# Minibinder design against an actinomycete UspA family protein

The target was a nucleotide-binding universal stress protein of the UspA family, from Actinomycetes.

Target sequence: MATRVVVATDGSLESLEAARALPGLLDAAHVEEVLVVAVLSPTAAVPFRDEIGSAGRPSPGPDPTSPSYRQEAESAVAVVAAALEGWAARVRTQVRSGSAAAEIVEAAEEFRGDLIVLASGSKGLTKTVLLGSTALRVQHSAPCSVLVWRPTRT

Starting binder, 87 residues: MVLTFNAGDYKIKLIIDGIKAKGNISYPVKNIFAYKDDKGRYVLELEVEFPDGSKDMIMLRAKDNKVEIFKPEGLEIDVKIEVIKKQ

Predicted structure:
Amino acid sequence: MATRVVVATDGSLESLEAARALPGLLDAAHVEEVLVVAVLSPTAAVPFRDEIGSAGRPSPGPDPTSPSYRQEAESAVAVVAAALEGWAARVRTQVRSGSAAAEIVEAAEEFRGDLIVLASGSKGLTKTVLLGSTALRVQHSAPCSVLVWRPTRT
Amino acid sequence: MVLTFNAGDYKIKLIIDGIKAKGNISYPVKNIFAYKDDKGRYVLELEVEFPDGSKDMIMLRAKDNKVEIFKPEGLEIDVKIEVIKKQ
């Protein structure tokens, strides 16, 4: 019954809140290890969000593969991992590059994850409107159960 | 799957094996939506997809030392519920 958990972050506040919800949703005694994953999307208009990382103001430079985006992603997984320390015994971080949904699914396969935790990217809407395309694609392709945390703003 | 709600002075442990429909056929829970409602209660919405592609959802809400279950008629959740008082 030990669970291997993948927690994905796109650098958003919502993804940090999803990680912070886990102590109220999962018993640490049943969690073997957590892998915190961020994905840099080099073809996206915004390769990685800067809401939770410690990078401050990113350097000007819209290159999606630039060190500032990788630095932001590394900061974001560290922030999420820090939110889980003290609750989970083993927490690892990983930064990947590629299509967000595909890389999250591949990370879960490689990690032998039992559960993927995602945040919805939208606020205060109906259940079906709150899912972003990454969450829907992960739900479709995942090798394991998917938990989507929805921040409540009603 | 094993989930644990915090509910005030209680921790509610759920061992969820699936969702049963007519004829005692159990279907796995593939997708879970989780949130807190405006009163701070943890809510889980468990989605099941049937072989014909149709979907149903069961909602579980932690309230003090209980789990409230909201579901369509004809569905039963295959769950073991343990309520543990926190220290």
């Amino acid at each position: 019954m030990a669970t291997r958990v993948v927690v994905a972050t796109d650098g958003s506040l919502e993804s940090l809140e999803a990680a912070r919800a886990l102590p109220g949703l999962l018993d640490a005694a049943h969690v073997e290890e957590v892998l915190v994953v961020a994905v840099l999307s080099p073809t996206a208009a915004v390769p990685f969000r800067d809401e939770i990382g410690s990078a401050g103001r990113p350097s000007p430079g819209p290159d999606p593969t630039s060190p500032s985006y990788r630095q932001e992603a590394e900061s974001a997984v560290a922030v999420v991992a820090a939110a889980l320390e003290g609750w989970a015994a083993r927490v690892r971080t990983q930064v990947r590059s590629g299509s967000a949904a595909a890389e999250i699914v591949e990370a879960a396969e490689e990690f032998r994850g039992d559960l993927i935790v995602l945040a919805s990217g939208s606020k205060g809407l109906t259940k079906t409107v709150l899912l972003g395309s990454t969450a829907l694609r992960v739900q479709h392709s995942a090798p394991c159960s998917v938990l989507v945390w929805r921040p409540t703003r009603t | 799957m094993v989930l644990t709600f915090n509910a005030g002075d209680y921790k509610i442990k759920l061992i969820i094996d699936g969702i049963k429909a007519k004829g005692n056929i159990s279907y796995p829970v593939k997708n879970i939506f989780a949130y807190k409602d405006d009163k701070g209660r943890y809510v889980l919405e468990l989605e099941v997809e049937f072989p014909d592609g149709s979907k149903d959802m069961i909602m579980l809400r932690a309230k003090d030392n209980k789990v409230e279950i909201f579901k369509p008629e004809g569905l039963e959740i295959d769950v073991k519920i343990e309520v543990i008082k926190k220290q």

## The site

The binder's fourth strand paired with the target strand running from Ser145 to Arg150, while its first strand lay near target Gly24, Leu25, Asp27 and His30. All structures and outcomes here were computed, and no affinity was measured. Each round began from the best design so far, called the reference.

## Alanine 34 to proline

According to the prediction, this variant bound no differently from the reference. Binder Ala34 had packed against target Leu25, Leu147 and Trp149 and made backbone hydrogen bonds with Val148 and Arg150. Proline, which has no amide hydrogen, kept the packing but lost those bonds, and binder Tyr42 left target Leu25 and Trp149. Why this cost so little was unclear. Alanine stayed.

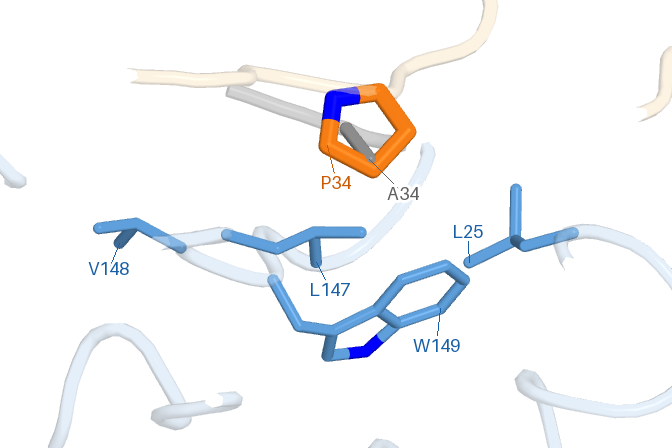
Alanine 34 to proline near target Leu25, Leu147 and Trp149, with the old side chain gray, the new one orange and target residues blue. In every panel, a dashed line is a polar contact in that particular model; a bond that most other predictions lack is treated as absent in the text.

## Alanine 34 to valine

The valine variant looked like a worse binder in the model. It had no reliable placement on the target, so its contacts could not be compared. A branched side chain may have fitted less easily here than alanine or proline's compact ring. It was dropped.

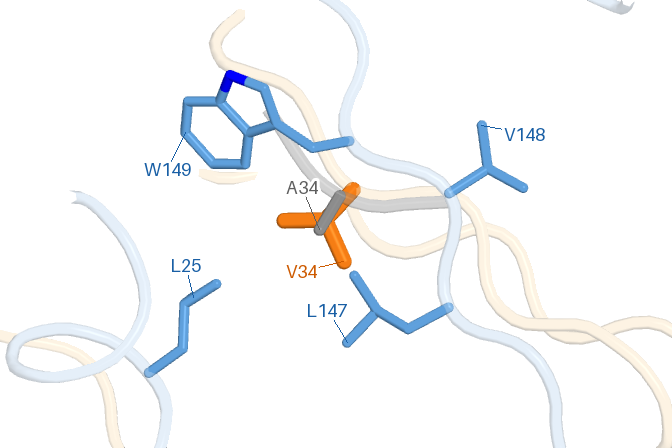
Alanine 34 to valine beside target Leu25, Leu147, Val148 and Trp149.

## Phenylalanine 33 to tyrosine

Once this replacement was introduced, the predicted interaction strengthened. Binder Phe33 had rested on target Leu131, Val148 and Arg150. Tyrosine packed on Val129 and Val148 and hydrogen-bonded to Gln139, whose backbone also gained a bond from binder Lys30. A hydroxyl-tipped ring probably suited this nonpolar patch with its polar rim. The variant became the reference.

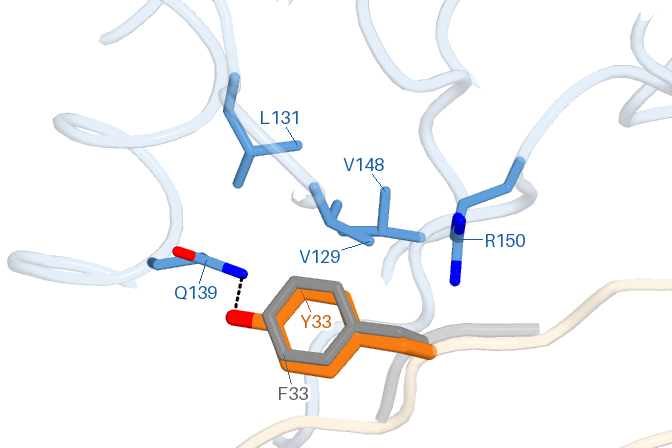
Phenylalanine 33 to tyrosine among target Val129, Leu131, Gln139, Val148 and Arg150.

## Valine 2 to glutamate and leucine 46 to isoleucine

Together these made the binder less sticky in the model. Glutamate kept valine's packing on target His30 and added a hydrogen bond, but brought negative charge close to target Asp27. Binder position 46 had no lasting target contact either way. The new Lys30 bond and some packing by binder Thr4 and Ala34 also disappeared. Charge repulsion was plausible, though neither replacement was tested alone. Both were dropped.

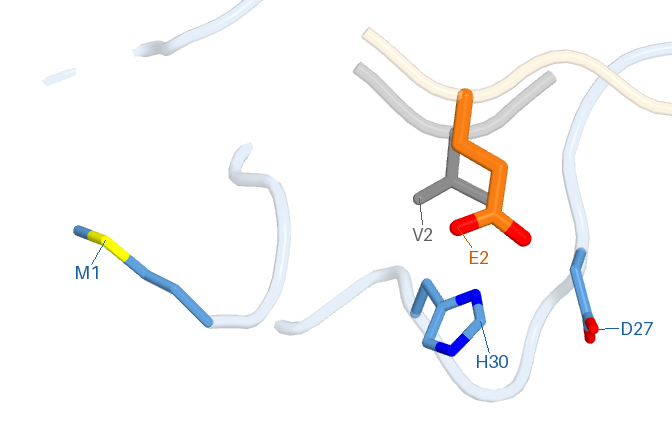
Valine 2 to glutamate near target Asp27 and His30.

## Phenylalanine 5 to leucine

The prediction had this variant binding better than the reference. Both side chains only grazed target Gly24, so the contacts did not explain the gain. The smaller residue may have let the binder's first strand settle more easily. Leucine was carried forward.

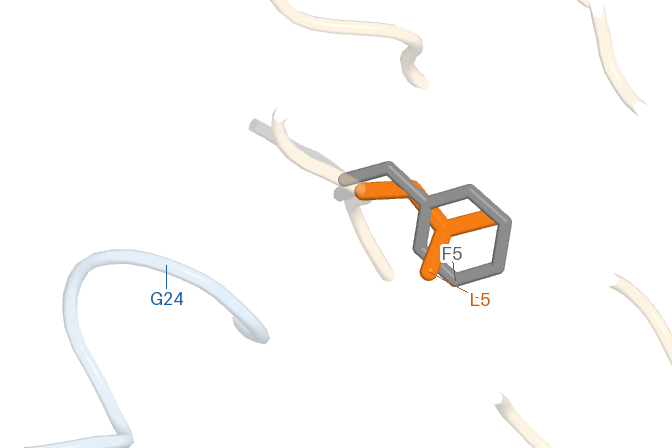
Phenylalanine 5 to leucine beside target Gly24.

## Leucine 5 to tyrosine

This variant looked like a far worse binder in the prediction. Tyrosine also just brushed target Gly24, but neighboring binder Thr4 lost its hydrogen bonds to the backbone of target Gly24 and Leu25. Since leucine had also beaten phenylalanine, aromatic bulk seemed unwelcome here. Leucine stayed.

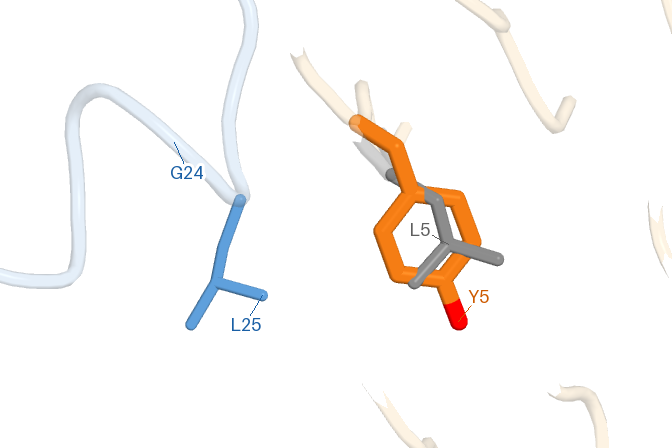
Leucine 5 to tyrosine near target Gly24 and Leu25.

## Alanine 34 to phenylalanine and tyrosine 42 to lysine

With both introduced, the modelled interaction weakened sharply. Phenylalanine kept alanine's backbone bonds and its packing on target Leu25 and Trp149, while lysine gave up tyrosine's light contact with Trp149. Binder Thr4 lost its hold on target Gly24 and Asp27. Crowding at position 34 would fit the valine result, but losing Tyr42 could also have mattered. Neither was kept.

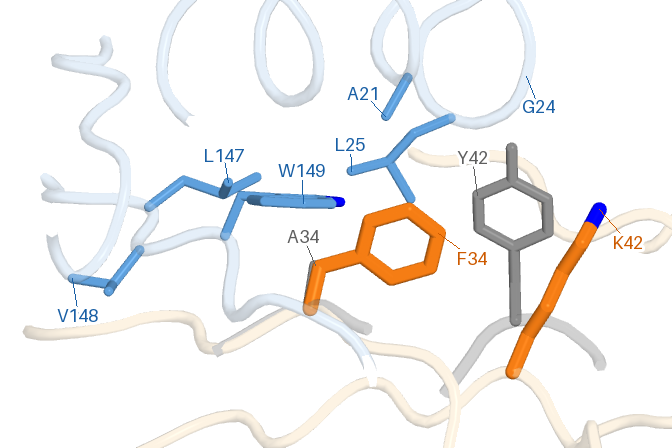
Alanine 34 to phenylalanine and tyrosine 42 to lysine around target Gly24, Leu25, Leu147 and Trp149.

## Lysine 11 to isoleucine and tyrosine 33 to glutamine

This pair left the binder much less sticky in the calculation. Isoleucine lost lysine's glancing contacts with target Pro23, Leu26 and Asp27. Glutamine still touched target Val148 but lacked tyrosine's packing on Arg150 and its bond to Gln139; binder Lys30 lost its bond there too. Removing the ring was the likelier cause, though it was not isolated. Both were discarded.

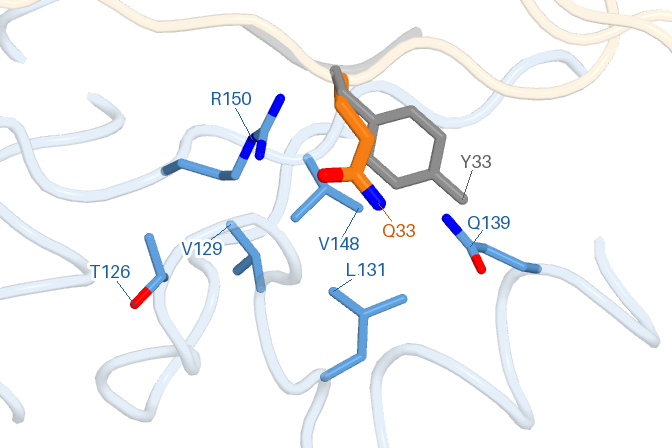
Tyrosine 33 to glutamine near target Gln139, Val148 and Arg150.

## Methionine 57 to serine and arginine 61 to lysine

According to the prediction, this variant bound better than the reference. Both positions lay on the binder's sixth strand, without persistent target contact before or after. The contacts offered no explanation, and neither replacement could be credited alone. Both were carried forward.

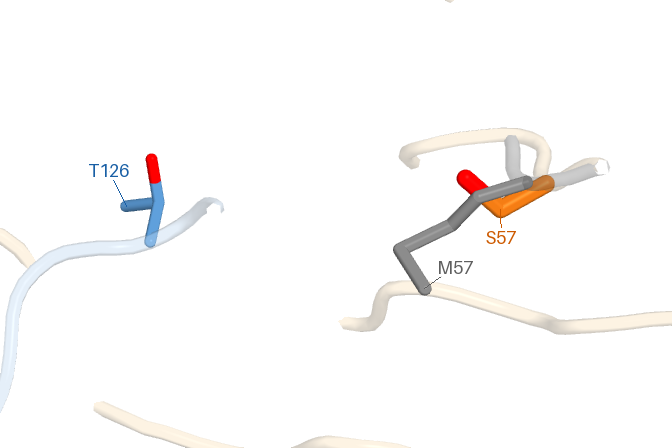
Methionine 57 to serine, shown with target Thr126.

## Isoleucine 32 to glutamine

In the model, this looked like a far worse binder, with no dependable position on the target. Binder Ile32 had packed on target Leu147 and made backbone hydrogen bonds with Val146 and Val148. Glutamine probably failed to replace a nonpolar, strand-favoring residue at the heart of the pairing. Isoleucine stayed.

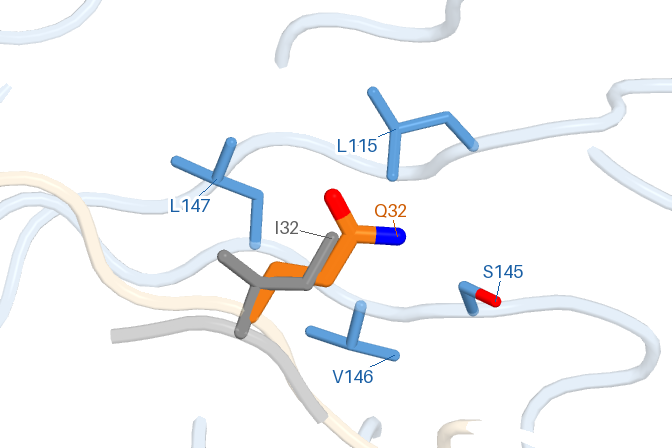
Isoleucine 32 to glutamine, laid onto the earlier design's pose near target Leu115, Val146 and Leu147.

## Leucine 44 to histidine

After this replacement, the predicted interaction persisted essentially unaltered. Histidine, on the binder's fifth strand, packed against target Leu25, which leucine had scarcely reached. Binder Lys11 gained a salt bridge with target Asp27, and binder Thr4 and Lys13 added packing. The cost of placing a polar ring against leucine may have offset these gains. The reference stood.

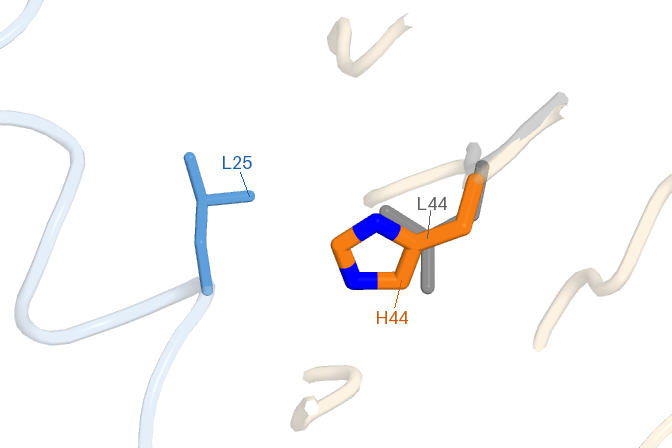
Leucine 44 to histidine beside target Leu25.

## Methionine 1 to tyrosine

Tyrosine rendered the binder far less sticky in the prediction. It packed on and hydrogen-bonded to target Ser145, which methionine had only brushed. However, binder Thr4 lost its bonds to the backbone of target Gly24, Leu25 and Leu26, suggesting that the new contact displaced the first strand. Methionine stayed.

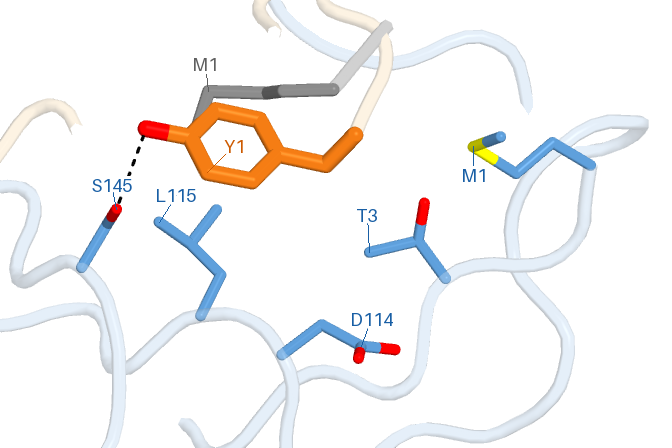
Methionine 1 to tyrosine near target Asp114, Leu115 and Ser145.

## Leucine 3 to alanine

This variant was predicted to bind far worse than the reference. Binder Leu3 had lightly touched target Leu25 and Leu26, whereas alanine reached only Leu25. The same Thr4 bonds vanished again, so leucine's bulk probably helped position the strand despite its slight contact. Leucine was retained.

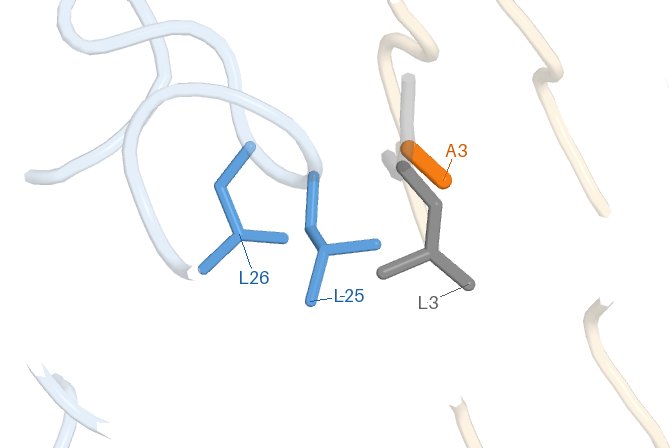
Leucine 3 to alanine beside target Leu25 and Leu26.

## Tyrosine 35 to phenylalanine and lysine 36 to tyrosine

The double variant looked like a worse binder in the calculation. Phenylalanine preserved the packing on target Arg150. The new tyrosine packed on target Thr152 but gave up lysine's faint contact with Trp149. Binder Ala34 and Tyr42 also came away from target Leu147 and Trp149, respectively. That loosening may have caused the decline, but the replacements could not be separated. Both were dropped.

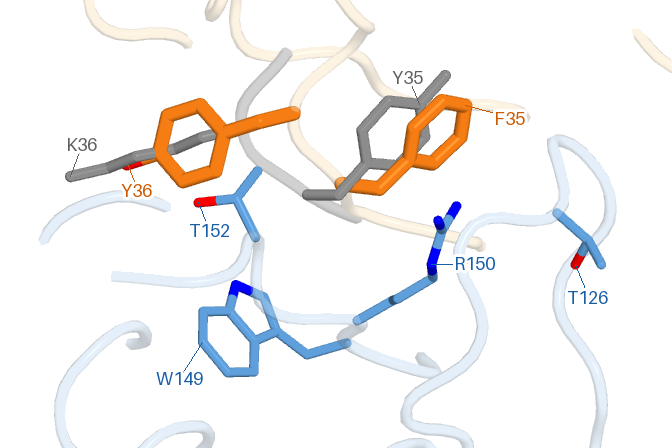
Tyrosine 35 to phenylalanine and lysine 36 to tyrosine near target Trp149, Arg150 and Thr152.

## Aspartate 38 to glutamate

Once glutamate was introduced, the computed interaction strengthened. Aspartate, in a binder loop, had made no lasting target contact. Glutamate formed a salt bridge with target Lys127, presumably through its longer reach. Binder Leu5 gained packing on target Leu25, and binder Asn6 a backbone bond with Gly24. The Thr4 bonds dropped out in this comparison, although those to target Leu25 and Leu26 appeared in the finished model. Glutamate was kept.

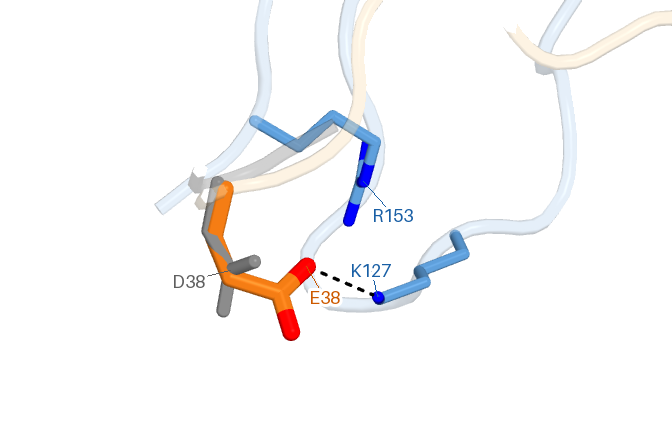
Aspartate 38 to glutamate near target Lys127 and Arg153.

## The best design

The best design combined Tyr33, Leu5, Ser57, Lys61 and Glu38. It was predicted to bind far better than the starting binder, with a confidently modelled interface.

Final sequence: MVLTLNAGDYKIKLIIDGIKAKGNISYPVKNIYAYKDEKGRYVLELEVEFPDGSKDSIMLKAKDNKVEIFKPEGLEIDVKIEVIKKQ

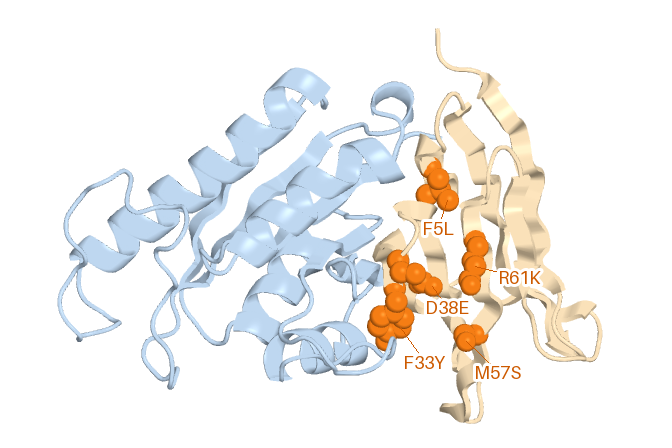
The final complex, with the target pale blue, the binder pale orange and side chains that differ from the start as orange spheres.

## What the target wants

The predictions favored a binder strand paired through Lys30, Ile32 and Ala34 with target Val146, Val148 and Arg150. Position 32 suited a nonpolar side chain against target Leu147, position 33 a tyrosine reaching target Gln139, and position 34 a compact residue. Around this core, binder Tyr42 covered target Leu25 and Trp149, Tyr35 lay on target Arg150, and Glu38 and Glu45 met target Lys127 and Arg150.

They also favored a first strand bonded through Thr4 and Asn6 to the target backbone from Gly24 to Leu26, supported by leucines at binder positions 3 and 5. They disfavored tyrosine at 1 or 5, alanine at 3, glutamine at 32, valine at 34 and, less certainly, negative charge near target Asp27.